The target is a thioesterase domain-containing protein from Rhodobacterales.

Target sequence: MKDTAPTPPDDSWHPVEDGGFIHHVGPIWYRETEGHPQRIGFRAADHHRNLNGVVQGGMLMTLADRGLGRIARRCHGGNPVATVNFSYDFLGAARIGRFVEVRPRIVRETGSLIWMVGEILADGELIGRAHGIWKKLKRKPET

Starting minibinder sequence: SKKILIIVVDLEDGSRLIYFLFVDEDGNITKIESITLDPDGNLVSSNSQRYPKGALVVDELDLSDFEVVPVE

This is the structural model for those sequences.
């Protein structure tokens, strides 16, 4: 039995169109925030739970990596980036039914590197913190 | 000469994230360490990762935003 895909908090959130791994663990939504980097999030559902009945820690790390990396890629004009360093601090559990989101911030951008930090919030409550560094990769012609 | 580049990131709750970038004489970042401190200065977490020569180079870093500590 598969639970119904849960909805975002309101209509300011839009679906992330993504295939592969993200599609399998989703759905995921994004929200534009004026003057701030875009957020992503998901409604904690039954398929996200661990053996203790809360969101699997790996799913929280997945959301954080995707949410920070998504912004890093935008810093590079949508061109490829590679994760150089990534850390996630588990500060609290995410209960099923809550909306979990990443609030990213760009710390530093150089010619080749992008430093990101992010807060992971469940219904506005801080449950995690992530940070990392992405390397800008050379764009290759596709045609 | 060798040097350590330091970035201090103030977090919204008064915690701090501190990066230490270890740079060799040729400009390679050979190690990155980070620590996160809570508002009272207690260690929350740390990370350390080494990189082979040539993997990360500092040629495009803006040193004006780093605290630079010479090594040796």
């Amino acid at each position: 039995m598969k639970d119904t895909a849960p909805t975002p908090p309101d209509d300011s959130w839009h679906p992330v169109e993504d295939g592969g791994f993200i599609h399998h663990v989703g759905p995921i939504w994004y929200r534009e925030t004026e003057g701030h980097p875009q957020r992503i999030g998901f409604r904690a559902a039954d398929h996200h739970r661990n053996l203790n009945g809360v969101v699997q820690g790996g799913m929280l790390m997945t959301l954080a990596d995707r949410g920070l990396g998504r912004i890093a890629r935008r810093c590079h004009g949508g061109n490829p980036v590679a994760t150089v360093n990534f850390s996630y601090d588990f500060l609290g559990a995410a209960r099923i039914g809550r909306f979990v989101e990443v609030r990213p911030r760009i710390v530093r951008e150089t010619g080749s590197l992008i430093w990101m930090v992010g807060e992971i919030l469940a219904d506005g409550e801080l449950i995690g913190r992530a940070h990392g560094i992405w390397k800008k990769l050379k764009r290759k012609p596709e045609t | 000469s060798k040097k350590i580049l330091i970035i201090v990131v103030d977090l919204e709750d008064g915690s701090r994230l501190i990066y230490f970038l270890f740079v060799d004489e040729d400009g390679n970042i050979t190690k990155i360490e980070s620590i996160t401190l809570d508002p009272d200065g207690n260690l929350v977490s740390s990370n350390s990762q080494r990189y082979p020569k040539g993997a990360l180079v500092v040629d495009e870093l803006d040193l004006s935003d780093f605290e630079v500590v010479p090594v040796e």

All structures and outcomes described here are computed predictions, and none has been checked by experiment.

## Variant 1: S34V

What does S34V, on the binder's third strand, do to the starting design?

Result: The modelled interaction gets weaker. Serine only grazes the target's His131, whereas valine rests against it. However, the binder's Ser45 and Asn47 lose their hydrogen bonds to target Asp89 and Ser87, and its Ile7 moves from target Trp115 to Arg108. These changes may outweigh the local gain. The starting design remains the running best.

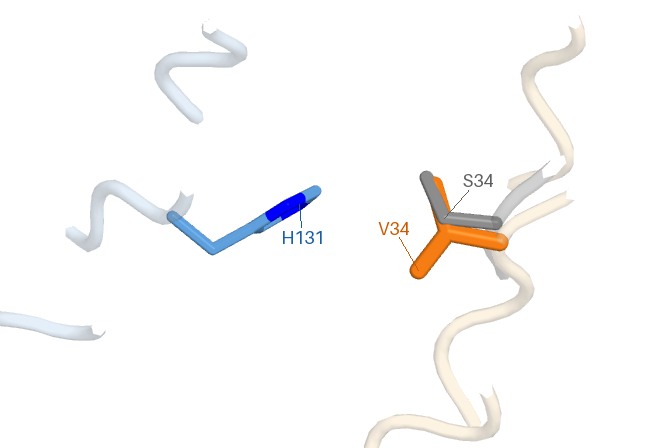
S34V beside target His131, with the old side chain in gray, the new one in orange and the target in blue. These views use one predicted model apiece and draw its polar contacts as dashes; the text counts only contacts that most of the models share.

## Variant 2: D10N

Does removing a negative charge from the first strand with D10N matter?

Result: Computed binding is essentially unchanged. Binder position 10 hydrogen-bonds to target Arg105 through its backbone, which asparagine does just as aspartate did. The substitution is not kept.

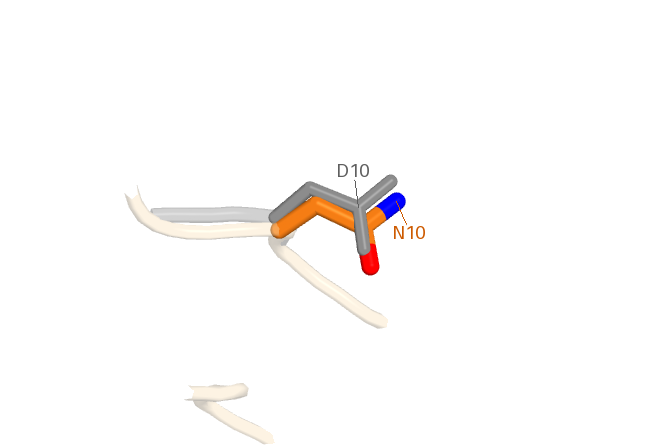
D10N, with no target residue near enough to be drawn.

## Variant 3: D10T

How does a branched side chain fare at the same position, in D10T?

Result: The variant ties with the running best in silico. The backbone bond to target Arg105 again survives, suggesting that the side chain matters little here. The binder retains Asp10.

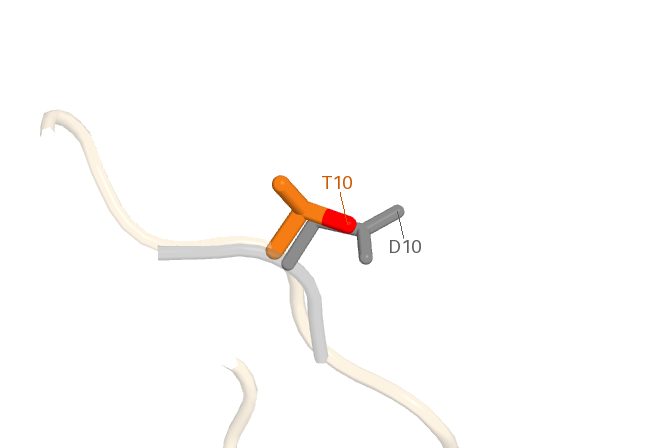
D10T, with no target residue within drawing range.

## Variant 4: V9F/S34V/D65Y

What happens when V9F/S34V/D65Y changes the first strand, third strand and C-terminal loop together?

Result: Computed binding goes up. The binder's Val9 met only target Val107, while Phe9 also reaches Arg108 and Trp115, whose broad surfaces suit an aromatic ring. Binder Val34 settles against target His131. Tyr65 gives up the backbone hydrogen bond that Asp65 made to target Arg108, but lies against both Arg108 and Thr110.

Elsewhere, the binder's Glu60 gains hydrogen bonding with target Ser112, while its Asp10 and Tyr19 lose their bonds to Arg105 and His131. This comparison cannot assign credit to any one substitution. All three enter the running best.

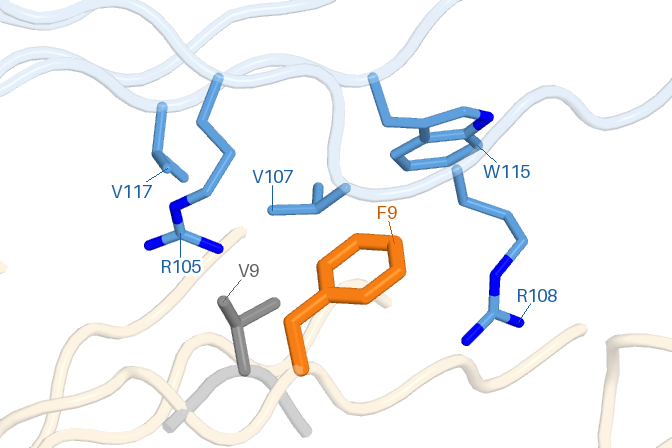
V9F among target Arg105, Val107, Arg108, Trp115 and Val117.

## Variant 5: V57T

What is the effect of making a loop residue more polar with V57T?

Result: The modelled interaction holds about steady. Neither valine nor threonine keeps a lasting contact with the target, which probably explains the tolerance. A salt bridge appears between binder Glu12 and target Arg105, but with no net benefit, and Val57 stays.

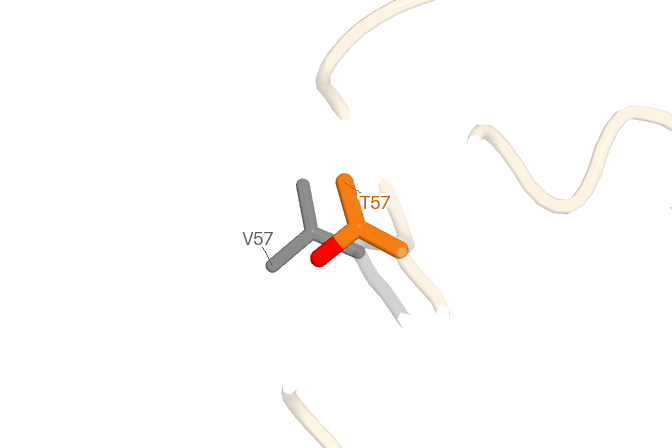
V57T, with no target residue close enough to show.

## Variant 6: F9I

How does F9I, exchanging the first strand's new ring for an aliphatic side chain, compare?

Result: It underperforms in silico. Isoleucine still touches target Val107 and Trp115 but no longer reaches Arg108, although binder Ile7 picks up a contact there. With position 9 now changed alone, the inference is that phenylalanine's span across this patch is useful. Phe9 is retained.

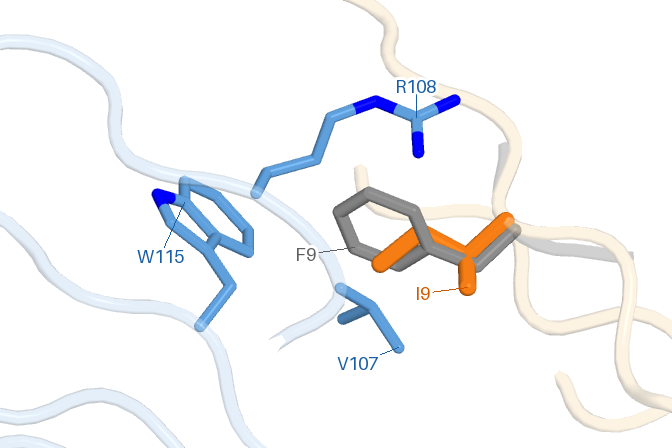
F9I next to target Val107, Arg108 and Trp115.

## Variant 7: L17Y

What follows from placing a ring on the second strand with L17Y?

Result: Computed binding drops sharply. The binder's Leu17 leans on target His131, and tyrosine extends to Val117 and Arg129 as well. Yet binder Gln49 and Glu60 lose hydrogen bonds to target Asn85 and Ser112. The extra bulk may disturb how the binder sits, buying local contact at the expense of more distant bonds. Leucine stays.

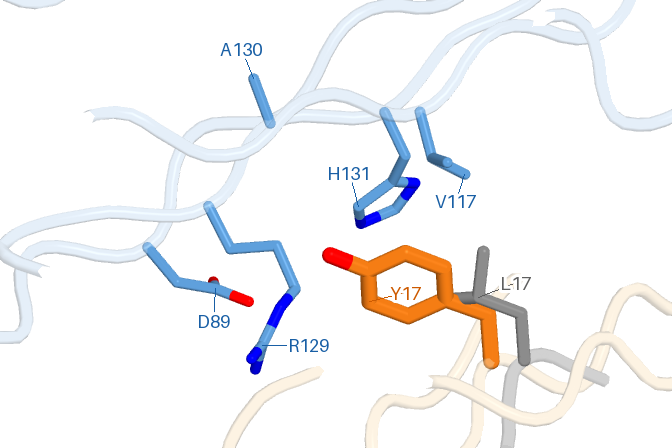
L17Y with target Asp89, Val117, Arg129 and His131.

## Variant 8: V34W

How does the third strand respond to the much larger side chain of V34W?

Result: The modelled interaction weakens. Tryptophan keeps valine's contact with target His131 and adds Asn85, but the hydrogen bonds from binder Asn47 and Gln49 to target Ser87 and Asn85 disappear. The indole probably crowds these polar pairings, and Val34 remains in the running best.

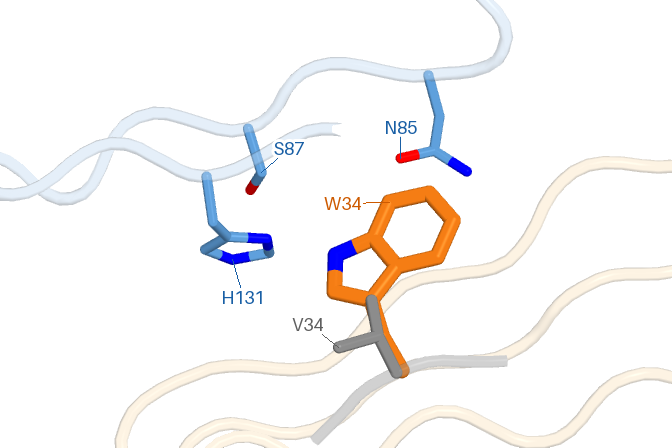
V34W near target Asn85, Ser87 and His131.

## Variant 9: A55V

What does A55V do in the loop after the fourth strand?

Result: This variant outperforms the running best in silico. The binder's Ala55 made a backbone hydrogen bond to target Lys135, whereas Val55 nestles against target Val84, a natural nonpolar pairing. Binder Leu56 also gains contact with target Leu113, and binder Glu12 forms a salt bridge with Arg105. These gains appear to outweigh the losses, which include the bond from binder Asn47 to target Ser87. A55V is carried forward.

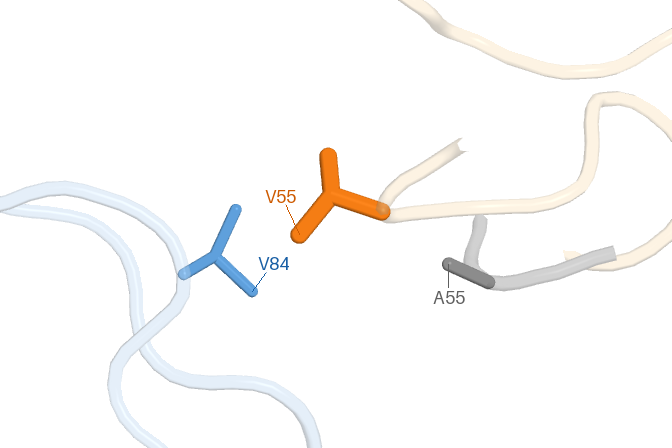
A55V alongside target Val84.

## Variant 10: F66G

What happens when F66G removes a side chain near the binder's C-terminus?

Result: The modelled interaction becomes much weaker. In the running best, Phe66 lies against target Trp115, while glycine makes no stable contact. Binder Glu60 also loses its backbone bond to target Ser112 and its salt bridge with Lys135. Removing the ring and adding flexibility plausibly loosens the whole loop. Phe66 is kept.

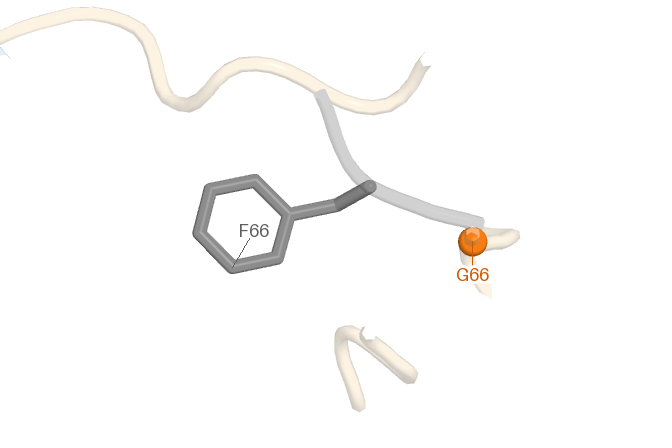
F66G, with the old binder overlaid on the new pose and no target residue near enough to draw.

## Variant 11: L56F

How does L56F, swapping one hydrophobic loop residue for another, turn out?

Result: Computed binding goes down by a large margin. The binder's Leu56 touches target Val84, Leu113 and Lys135. Phenylalanine loses Lys135, and neighbouring binder Val55 comes away from Val84. Hydrogen bonds gained along the fourth strand do not compensate. This site seems to fit a branched side chain better than a flat ring, and Leu56 stays.

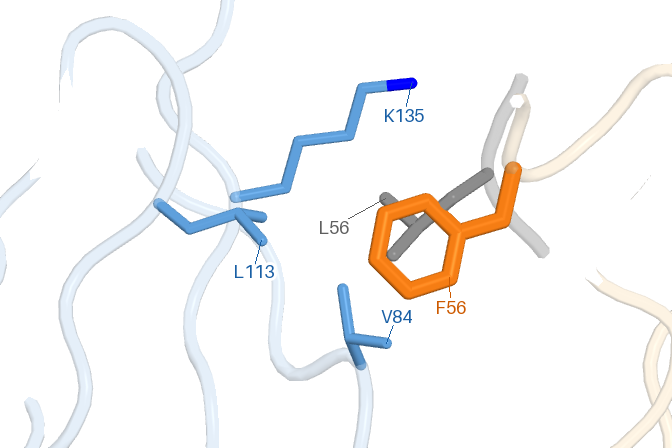
L56F amid target Val84, Leu113 and Lys135.

## Variant 12: T36V

Does T36V, replacing a hydroxyl with a methyl on the third strand, make a difference?

Result: The modelled interaction gets stronger. Both side chains merely brush target His131, so direct contact does not explain the gain. The hydrogen bond from binder Asn47 to target Ser87 returns, perhaps because valine steadies the binder's sheet. T36V joins the running best.

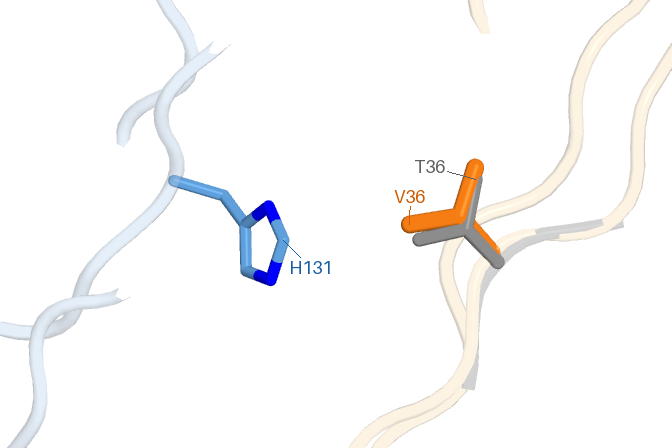
T36V near target His131.

## Variant 13: K53P

What comes of introducing proline just after the fourth strand with K53P?

Result: The variant underperforms badly in silico. Neither lysine nor proline has a persistent target contact, but nearby binder Val55 and Leu56 part from target Val84 and Leu113, respectively. Proline restricts the backbone and may redirect the loop that positions them. Lys53 is retained.

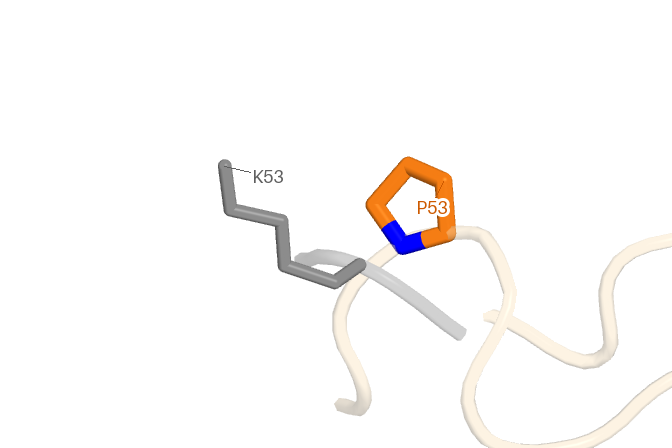
K53P, with the old binder superimposed on the new pose and no target residue within drawing range.

## Variant 14: Y19F

What is the consequence of deleting a hydroxyl on the second strand with Y19F?

Result: Computed binding goes down. Both rings sit against target Trp115 and Ile133, and the contacts offer no explanation. The binder's Tyr19 hydrogen-bonds to target His131 in the starting design but not in the running best, so loss of that bond cannot be assumed to be the cause. Tyrosine stays.

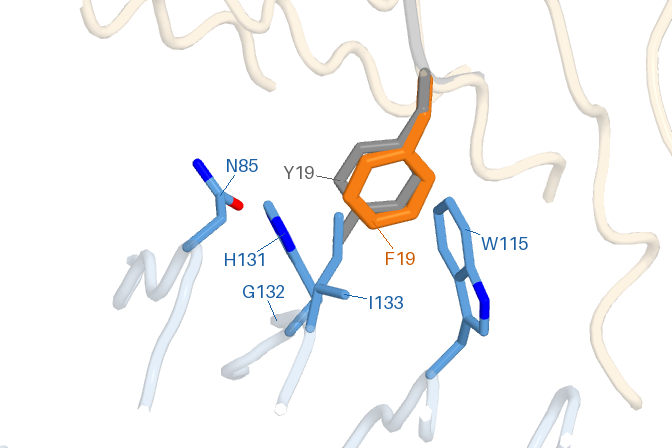
Y19F with target Asn85, Trp115, His131 and Ile133.

## Variant 15: I7S/L21M/Y65I

How does I7S/L21M/Y65I, spanning the first two strands and the C-terminal loop, perform?

Result: The modelled interaction is far weaker, and the binder shifts on the target. Its Ile7 touched target Trp115, whereas Ser7 only skims Arg108. Met21 preserves leucine's contact with Trp115. Ile65 keeps target Arg108 and adds a backbone bond to it, but loses tyrosine's contact with Thr110.

Reduced nonpolar cover around Trp115 is a plausible cause, though the three effects cannot be separated. None of the substitutions is kept.

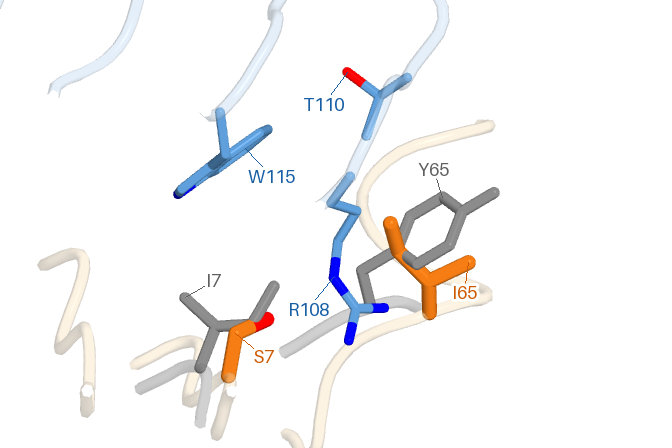
Y65I and I7S around target Arg108, Thr110 and Trp115.

## Variant 16: V34A

What does shortening a third-strand side chain with V34A do?

Result: It underperforms the running best in silico. Alanine scarcely reaches target His131, and binder Val55 and Leu56 lose their respective contacts with target Val84 and Leu113. Since tryptophan also fares worse, an intermediate size seems to fit, and Val34 stays. Its value apparently depends on the surrounding sequence, because S34V alone lowers computed binding in the starting design.

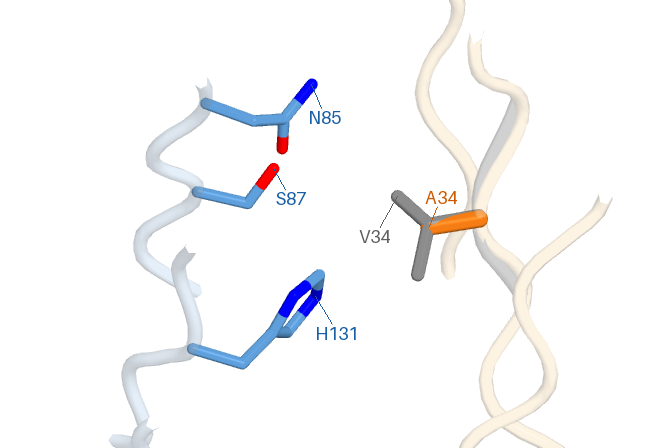
V34A beside target Asn85, Ser87 and His131.

## What the predictions favor

The overall best design is variant 12, which carries V9F/S34V/T36V/A55V/D65Y and far outperforms the starting design in silico, with a confidently predicted interface.

Final sequence: SKKILIIVFDLEDGSRLIYFLFVDEDGNITKIEVIVLDPDGNLVSSNSQRYPKGVLVVDELDLSYFEVVPVE

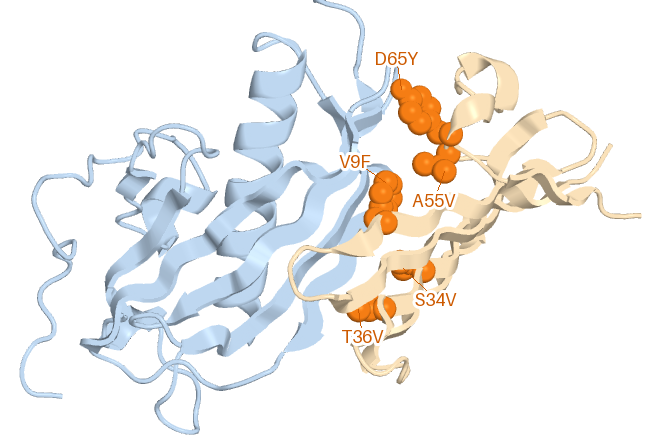
The final complex, with the target in pale blue, the binder in pale orange and side chains that differ from the start as orange spheres.

The predictions favor a hydrophobic cluster around target Trp115, supplied by binder Ile7, Phe9, Tyr19, Leu21 and Phe66. Phenylalanine is preferred at 9, where it also spans target Val107 and Arg108, and at 66, while tyrosine is preferred at 19. Against target His131, they favor moderately sized aliphatic residues, binder Leu17 and Val34, with Val36 nearby. Target Val84 is best served by the branched pair Val55 and Leu56.

Polar contacts border these patches. Binder Ser45, Asn47 and Tyr51 hydrogen-bond to target Asp89, Ser87 and Asn85, while binder Glu12 pairs with Arg103 and Arg105, and Glu60 with Lys135. Binder positions 10 and 57 tolerate the modest changes tried.

The predictions argue against bulky rings at binder positions 17, 34 and 56, against trimming the side chains at 9, 19, 34 and 66, and against proline at 53. Added contact at one position is worth little in these models if it unseats the hydrogen bonds or loop contacts elsewhere.